Q: What chemical problem does this site on acyl-CoA thioesterase pose for a minibinder?

A: It offers an exposed strand edge, whose backbone needs hydrogen-bond partners, with charged side chains at one end and aromatic and aliphatic ones at the other. All structures and outcomes here come from computation, not from measurement.

Q: The target sequence is MTAEAPTAPALSHGRLVPVTVHFDDLDALGLLHNARYPVMVERAWTELWAGHGVRFEGDWEAAGDACNAVRELTIGYEAPVTRPGAYAVHLWLDRLGTTGLTYGFRFCSADGATTYARGTRVLVRLDARTLRPAPWSEAFRTAGRALLRPAD

The starting binder is MIRRERLPLSDGSYFELELDLFTGEVMLYFNNFQPGVTVRIRNIFDEDDPRVKVTVKYKDKDGKEEEEEVEIPLNQ

Predicted complex (target, then binder):
Amino acid sequence: MTAEAPTAPALSHGRLVPVTVHFDDLDALGLLHNARYPVMVERAWTELWAGHGVRFEGDWEAAGDACNAVRELTIGYEAPVTRPGAYAVHLWLDRLGTTGLTYGFRFCSADGATTYARGTRVLVRLDARTLRPAPWSEAFRTAGRALLRPAD
Amino acid sequence: MIRRERLPLSDGSYFELELDLFTGEVMLYFNNFQPGVTVRIRNIFDEDDPRVKVTVKYKDKDGKEEEEEVEIPLNQ
């Protein structure tokens, strides 16, 4: 029997980004606090794009594609996280526009089999000087196309 | 300045958020885990009246889907 074939290599789209839930992330009831889910998702997203050279290093004018703002967060809570340990965030793009994007996320078990929360974030790329919407770079768009979820 | 808003739900739980009026950041909190709760937080980038819209979808005690919504102006 081979149990590994339908797990991480079987993702139809996107990437799994490993994350860790620490004992002190759990609240007094032994549950991962609801506010931690969006933070951990954002950190996973940031880690994924740091691998593509997109990072904020303290200078907004040099931030490039890392200069963006959250227009919308949608998160649905499906099952509680009750143990510390290894988990993952499954990330993909639902839409990649000129100055905006929508990414989907699924906070899940390390192997992706169990979903704890899921949702979307809408980002708007900003010009660091004017704070008005600005286009994503072509390098960003090229990397992003690889993360687009196929149409149903 | 940190502004805290609370949206009570029909089952006695609540949804709470913290809004940093200086930076415009929104932090999401609520104290009860409830499977099936969906929260949407949308920043409305209006030059004259920037706001944050928060929508919570949940099921009431009878299993019926309910929706509560609040808009929070950032110019205060």

How do they meet?

A: The binder's fourth strand, G36 to N43, pairs with the target's from Y77 to R71. The binder's third strand and the following loop lie against target H33, N34 and Y77 to P80. Each variant is compared with the reference, the best design so far, and every swap is in the binder.

Q: What verdict would you give V39I?

A: Neutral; predicted binding is flat. Either residue in this fourth-strand position bonds to target I75 through the backbone. A salt bridge appears between binder R42 and target E72, without evident benefit, and the starting design stays.

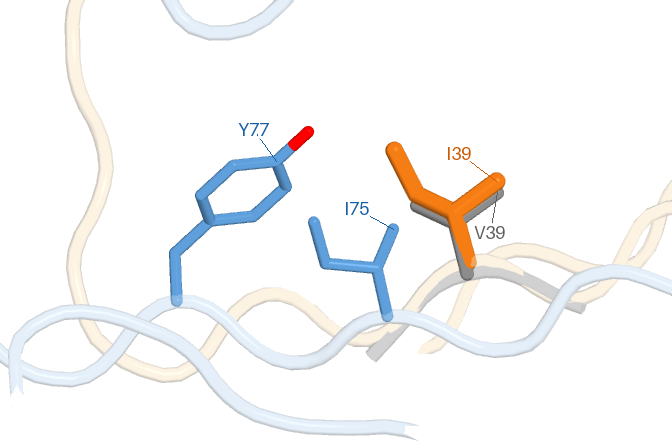
V39I beside target I75 and Y77, with the old side chain gray, the new one orange and target residues blue. Dashes in these pictures mark polar contacts in a single prediction; the discussion ignores those that don't recur across predictions.

Q: Does V37A outperform the reference?

A: No, it is predicted to underperform. The backbone bond to target Y77 survives, so the contacts do not explain the loss. Valine favors strand geometry more than alanine does, and may steady this end of the pairing.

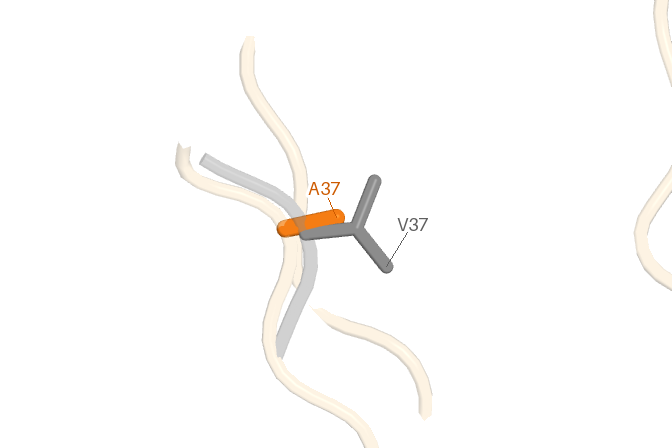
V37A, with no target residue near enough to draw.

Q: What is the expected affinity change for E25D, V37A and N43H together?

A: A decrease. Third-strand position 25 has no lasting target contact either way. H43 keeps the backbone bond to target R71 but loses asparagine's packing there and its bond to target V70. V37A, already unfavorable alone, could account for the drop.

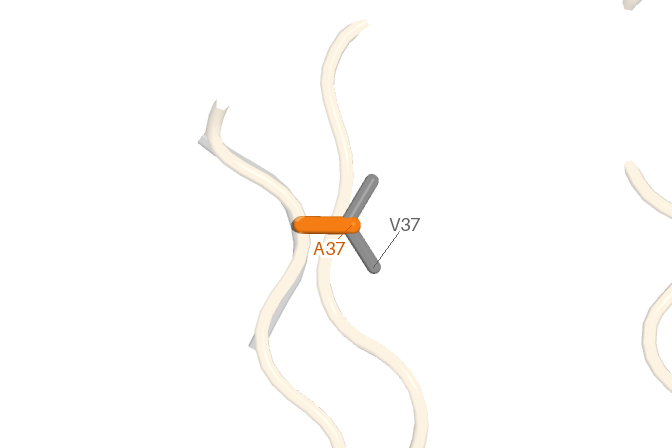
V37A in the triple variant, with no target residue within drawing range.

Q: Do L28V, F30M and N43H weaken or strengthen the association?

A: They strengthen it in the prediction, and this becomes the reference. L28 only grazed the target, whereas V28 and M30 both make backbone hydrogen bonds to target N34. M30 retains phenylalanine's packing on target N34 and Y77, and H43 bonds to and rests against target R71. The third strand may sit more snugly, though no single swap can take the credit.

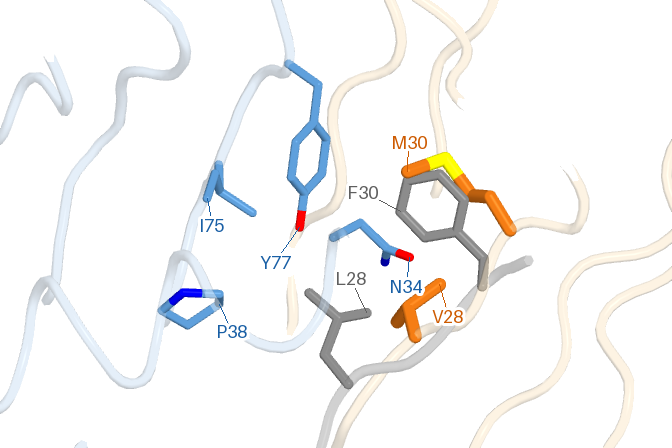
F30M and L28V among target N34, P38, I75 and Y77.

Q: How would you judge R42F with H43F?

A: Very unfavorable; predicted binding falls sharply. Binder R42 had a salt bridge to target E72, despite lying near the like charge of R71, and H43 paired with that arginine. The variant has no reliable bound arrangement to inspect, but two nonpolar rings plausibly suit this charged patch poorly.

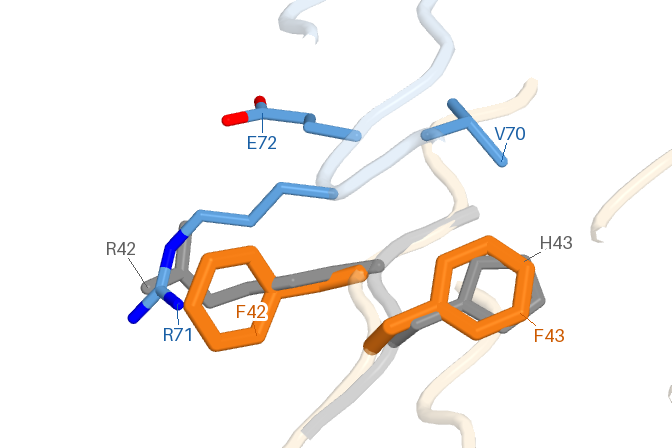
H43F and R42F with target V70, R71 and E72.

Q: Does the combination of Y29F, R40Q and R42G beat the reference?

A: No, it is predicted to do far worse. F29 keeps contact with target A35 but leaves H33. Both salt bridges to target E72 go: Q40 substitutes a hydrogen bond, and G42 hardly reaches the target. Binder V28 and M30 also lose their bonds to target N34. Lost charge pairing and a glycine-loosened strand could both contribute.

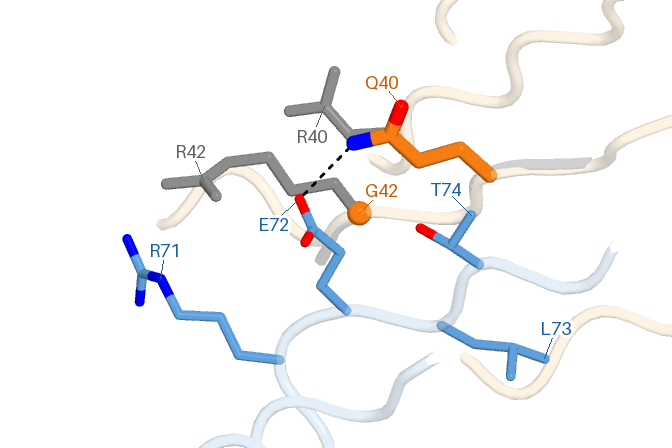
R40Q and R42G opposite target R71, E72, L73 and T74.

Q: What should happen to affinity with F33Y and R40D?

A: A decrease is expected. In the loop, Y33 hydrogen-bonds to the backbone of target A79 and reaches L31, but gives up phenylalanine's packing on target Y77 and E78. D40 bonds to target T74, yet puts a negative charge beside E72 where a salt bridge was. Either trade could be costly.

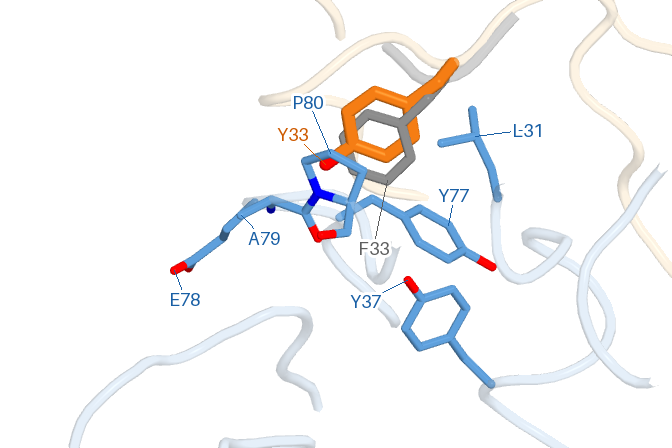
F33Y amid target L31, Y37 and Y77 to P80.

Q: Do V37S, I41M and R42Q tighten or loosen the association?

A: They loosen it, by prediction. S37 and M41 keep their backbone bonds, and M41 adds packing on target L73. However, Q42 touches target E72 without a salt bridge, and binder M30 loses its bond to target N34. Removing two beta-branched residues may also soften the strand.

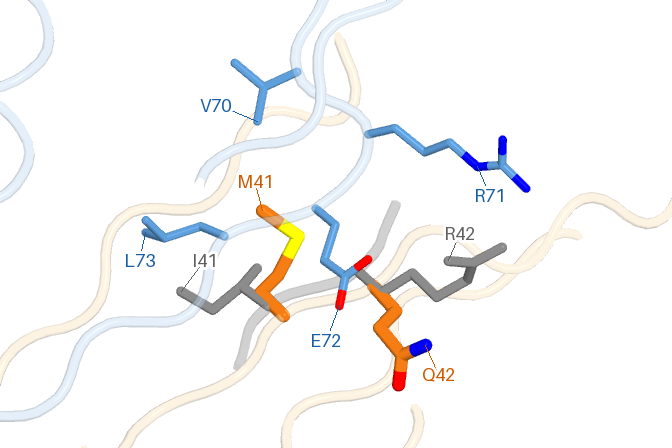
I41M and R42Q along target V70 to L73.

Q: What is the verdict on V39I in the current reference?

A: Favorable; predicted binding goes up, and the swap is kept. Isoleucine preserves the backbone bond to target I75 and now also packs against Y77. That contact was absent when the same swap was neutral, so the changes carried forward since may have brought the ring within reach.

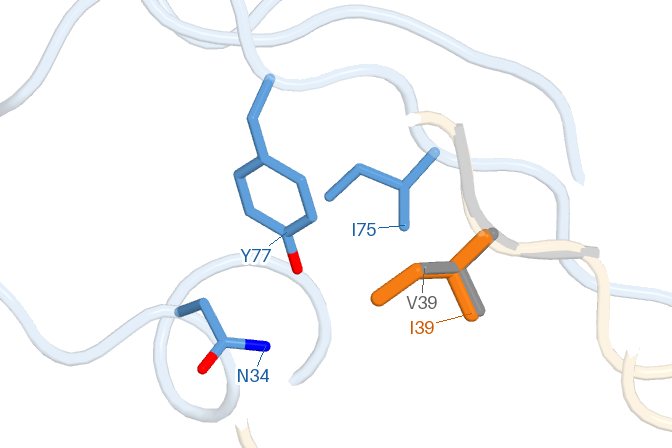
V39I near target N34, I75 and Y77.

Q: Does F33L with R42Y outperform this new reference?

A: No, it underperforms in the model. F33 spanned target Y37, Y77, A79 and P80, while the smaller leucine meets only N34 and Y77. Binder M30 slips off target Y77 too. Y42 lies against target R71 and E72, which arginine was only brushing here, and binder H43 gains a backbone bond to that R71. These gains apparently fail to offset the thinner nonpolar contact.

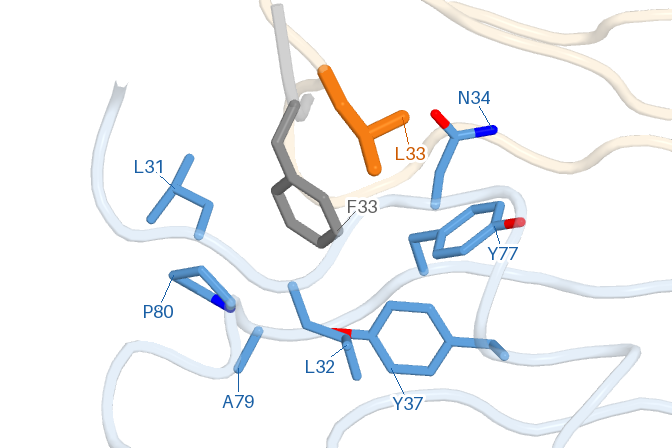
F33L with surrounding target residues, including N34, Y37, Y77, A79 and P80.

Q: What affinity change is expected from F45R?

A: None to speak of, so the reference stands. This loop phenylalanine has no persistent target contact in the reference. Arginine brings a like charge near target R71, which solvent may screen.

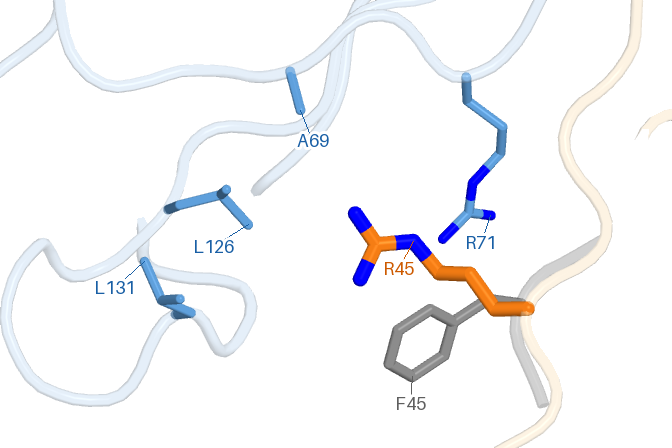
F45R near target A69, R71, L126 and L131.

Q: Do M30F, P35E and V37A weaken or strengthen binding?

A: They are predicted to weaken it greatly. F30 holds on to target N34 but loses methionine's packing on Y77, and binder T38 leaves target G76. E35, like proline, only skims target Y77 and E78, while A37 keeps its backbone bond. Weaker packing may compound the known cost of V37A.

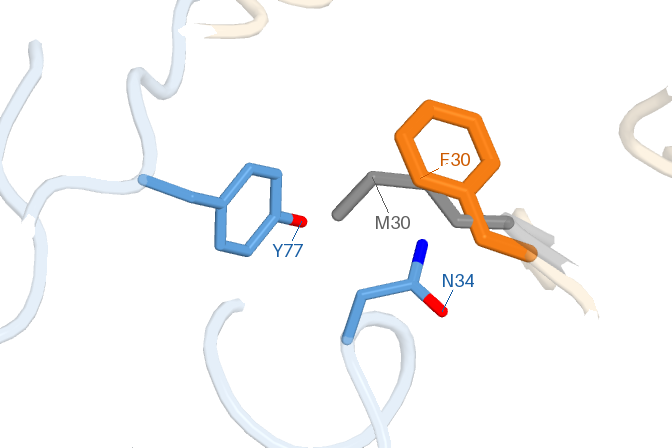
M30F next to target N34 and Y77.

Q: How would you rate Y29L?

A: Neutral; computed binding is level. Leucine keeps the contact with target H33 and drops the one with A35, suggesting that this third-strand position does not need a ring. Y29 stays.

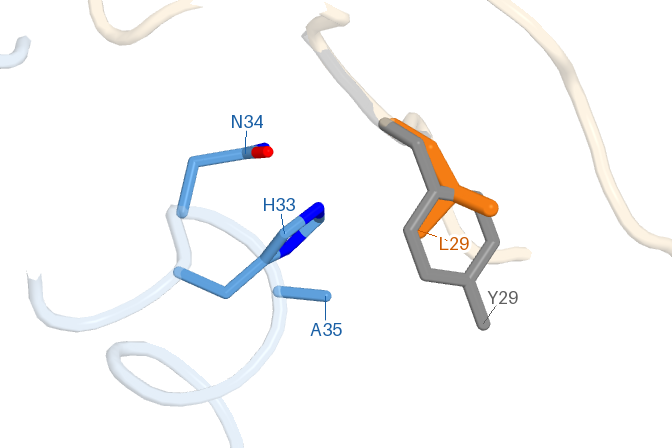
Y29L beside target H33, N34 and A35.

Q: Does N32D do better than the reference?

A: No, they are predicted to perform alike. The loop asparagine scarcely meets target L29 and aspartate makes no lasting contact, so there seems little to gain or lose.

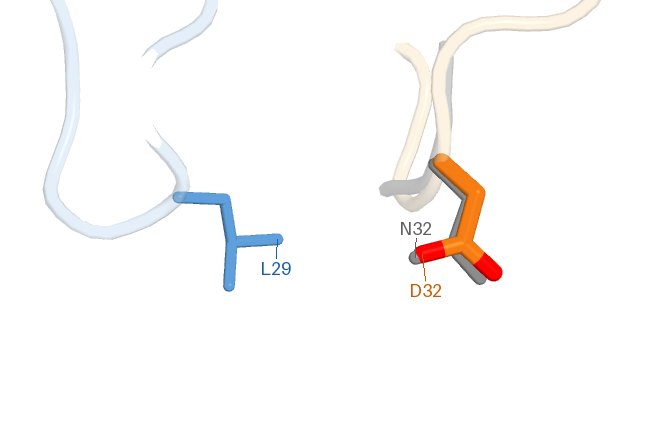
N32D with target L29.

Q: What change in affinity would you expect from Y29I with R40Q?

A: Essentially none is predicted, and neither swap is kept. I29 touches target H33 but not A35. Q40 loses the salt bridge while still packing on target E72 and bonding to T74. That bridge therefore looks dispensable here, which casts more suspicion on R42G in the earlier variant containing R40Q.

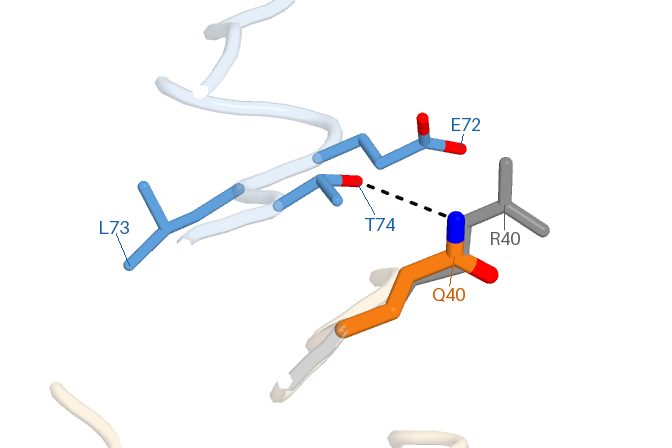
R40Q facing target E72, L73 and T74.

Q: Do P35K and I39V strengthen the association or weaken it?

A: The prediction is that they weaken it. K35 makes only glancing contact with target Y77 and E78, as proline did. V39 forfeits the packing on target Y77, though binder F33 gains contact with target E78. The loss fits the earlier benefit of isoleucine, but lysine may contribute.

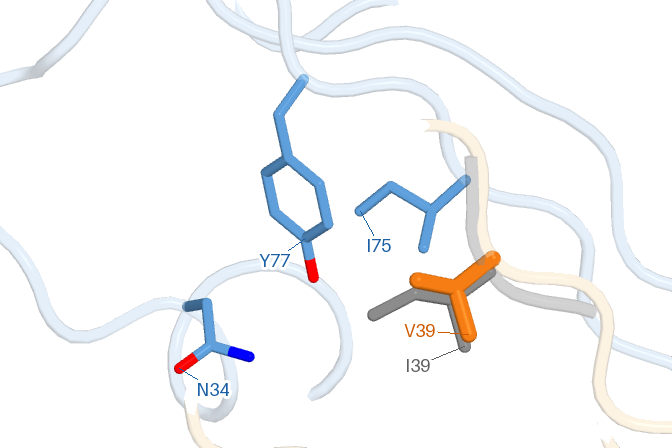
I39V near target N34, I75 and Y77.

Q: What verdict would you give P35V with E47K?

A: Favorable; predicted binding rises, making this the reference. Where proline made slight contact, V35 packs against target E78 and A79, and binder F33 adds contact with target N34. Loop position 47 has no stable target contact with either charge. The contacts point to valine, although the swaps are not separated.

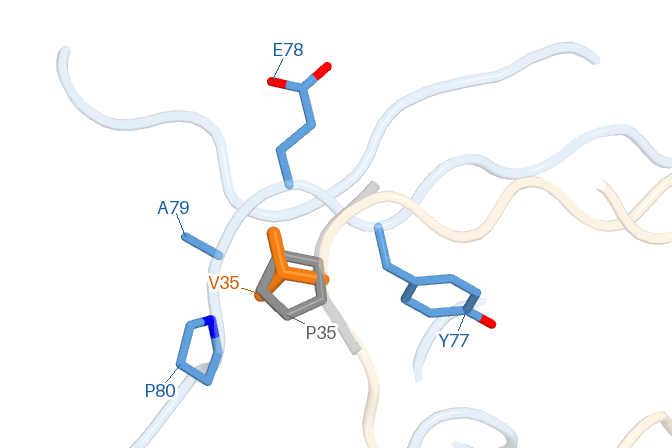
P35V against target Y77, E78, A79 and P80.

Q: Which design is best overall?

A: That one, carrying L28V, F30M, P35V, V39I, N43H and E47K. It is predicted to bind far better than the start, with a confidently modelled interface.

Its sequence is MIRRERLPLSDGSYFELELDLFTGEVMVYMNNFQVGVTIRIRHIFDKDDPRVKVTVKYKDKDGKEEEEEVEIPLNQ

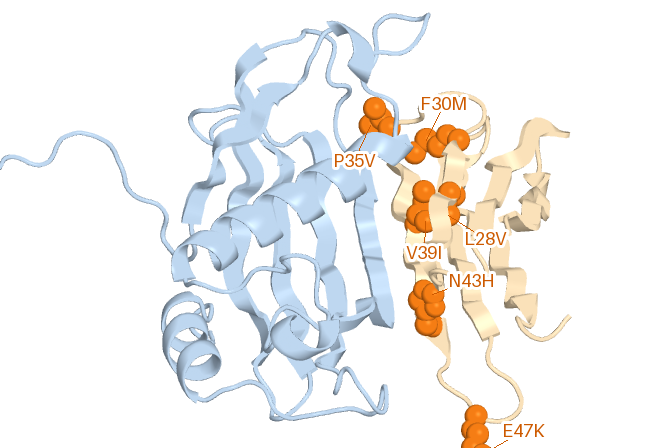
The final complex, with the target pale blue, the binder pale orange and side chains that differ from the start as orange spheres.

Q: What does this target want from a binder?

A: The predictions favor a firm strand whose backbone pairs with target Y77, I75, L73 and R71 through binder positions 36 and 37, 39, 41 and 43. Valine suits 37, and isoleucine suits 39 when it can reach target Y77. Around that tyrosine they favor nonpolar packing from binder M30, F33 and V35, with V28 and M30 bonding to target N34.

At the charged end they favor arginine at 42 and histidine at 43, although neither position is changed alone. Position 40 accepts arginine or glutamine, 29 accepts an aromatic or branched nonpolar side chain, and 32 and 45 tolerate the swaps tried.

The clearest thing to avoid is alanine at 37. With less certainty, since they come in combinations, the predictions also disfavor aspartate at 40, glycine at 42, paired phenylalanines at 42 and 43, and leucine or tyrosine at 33.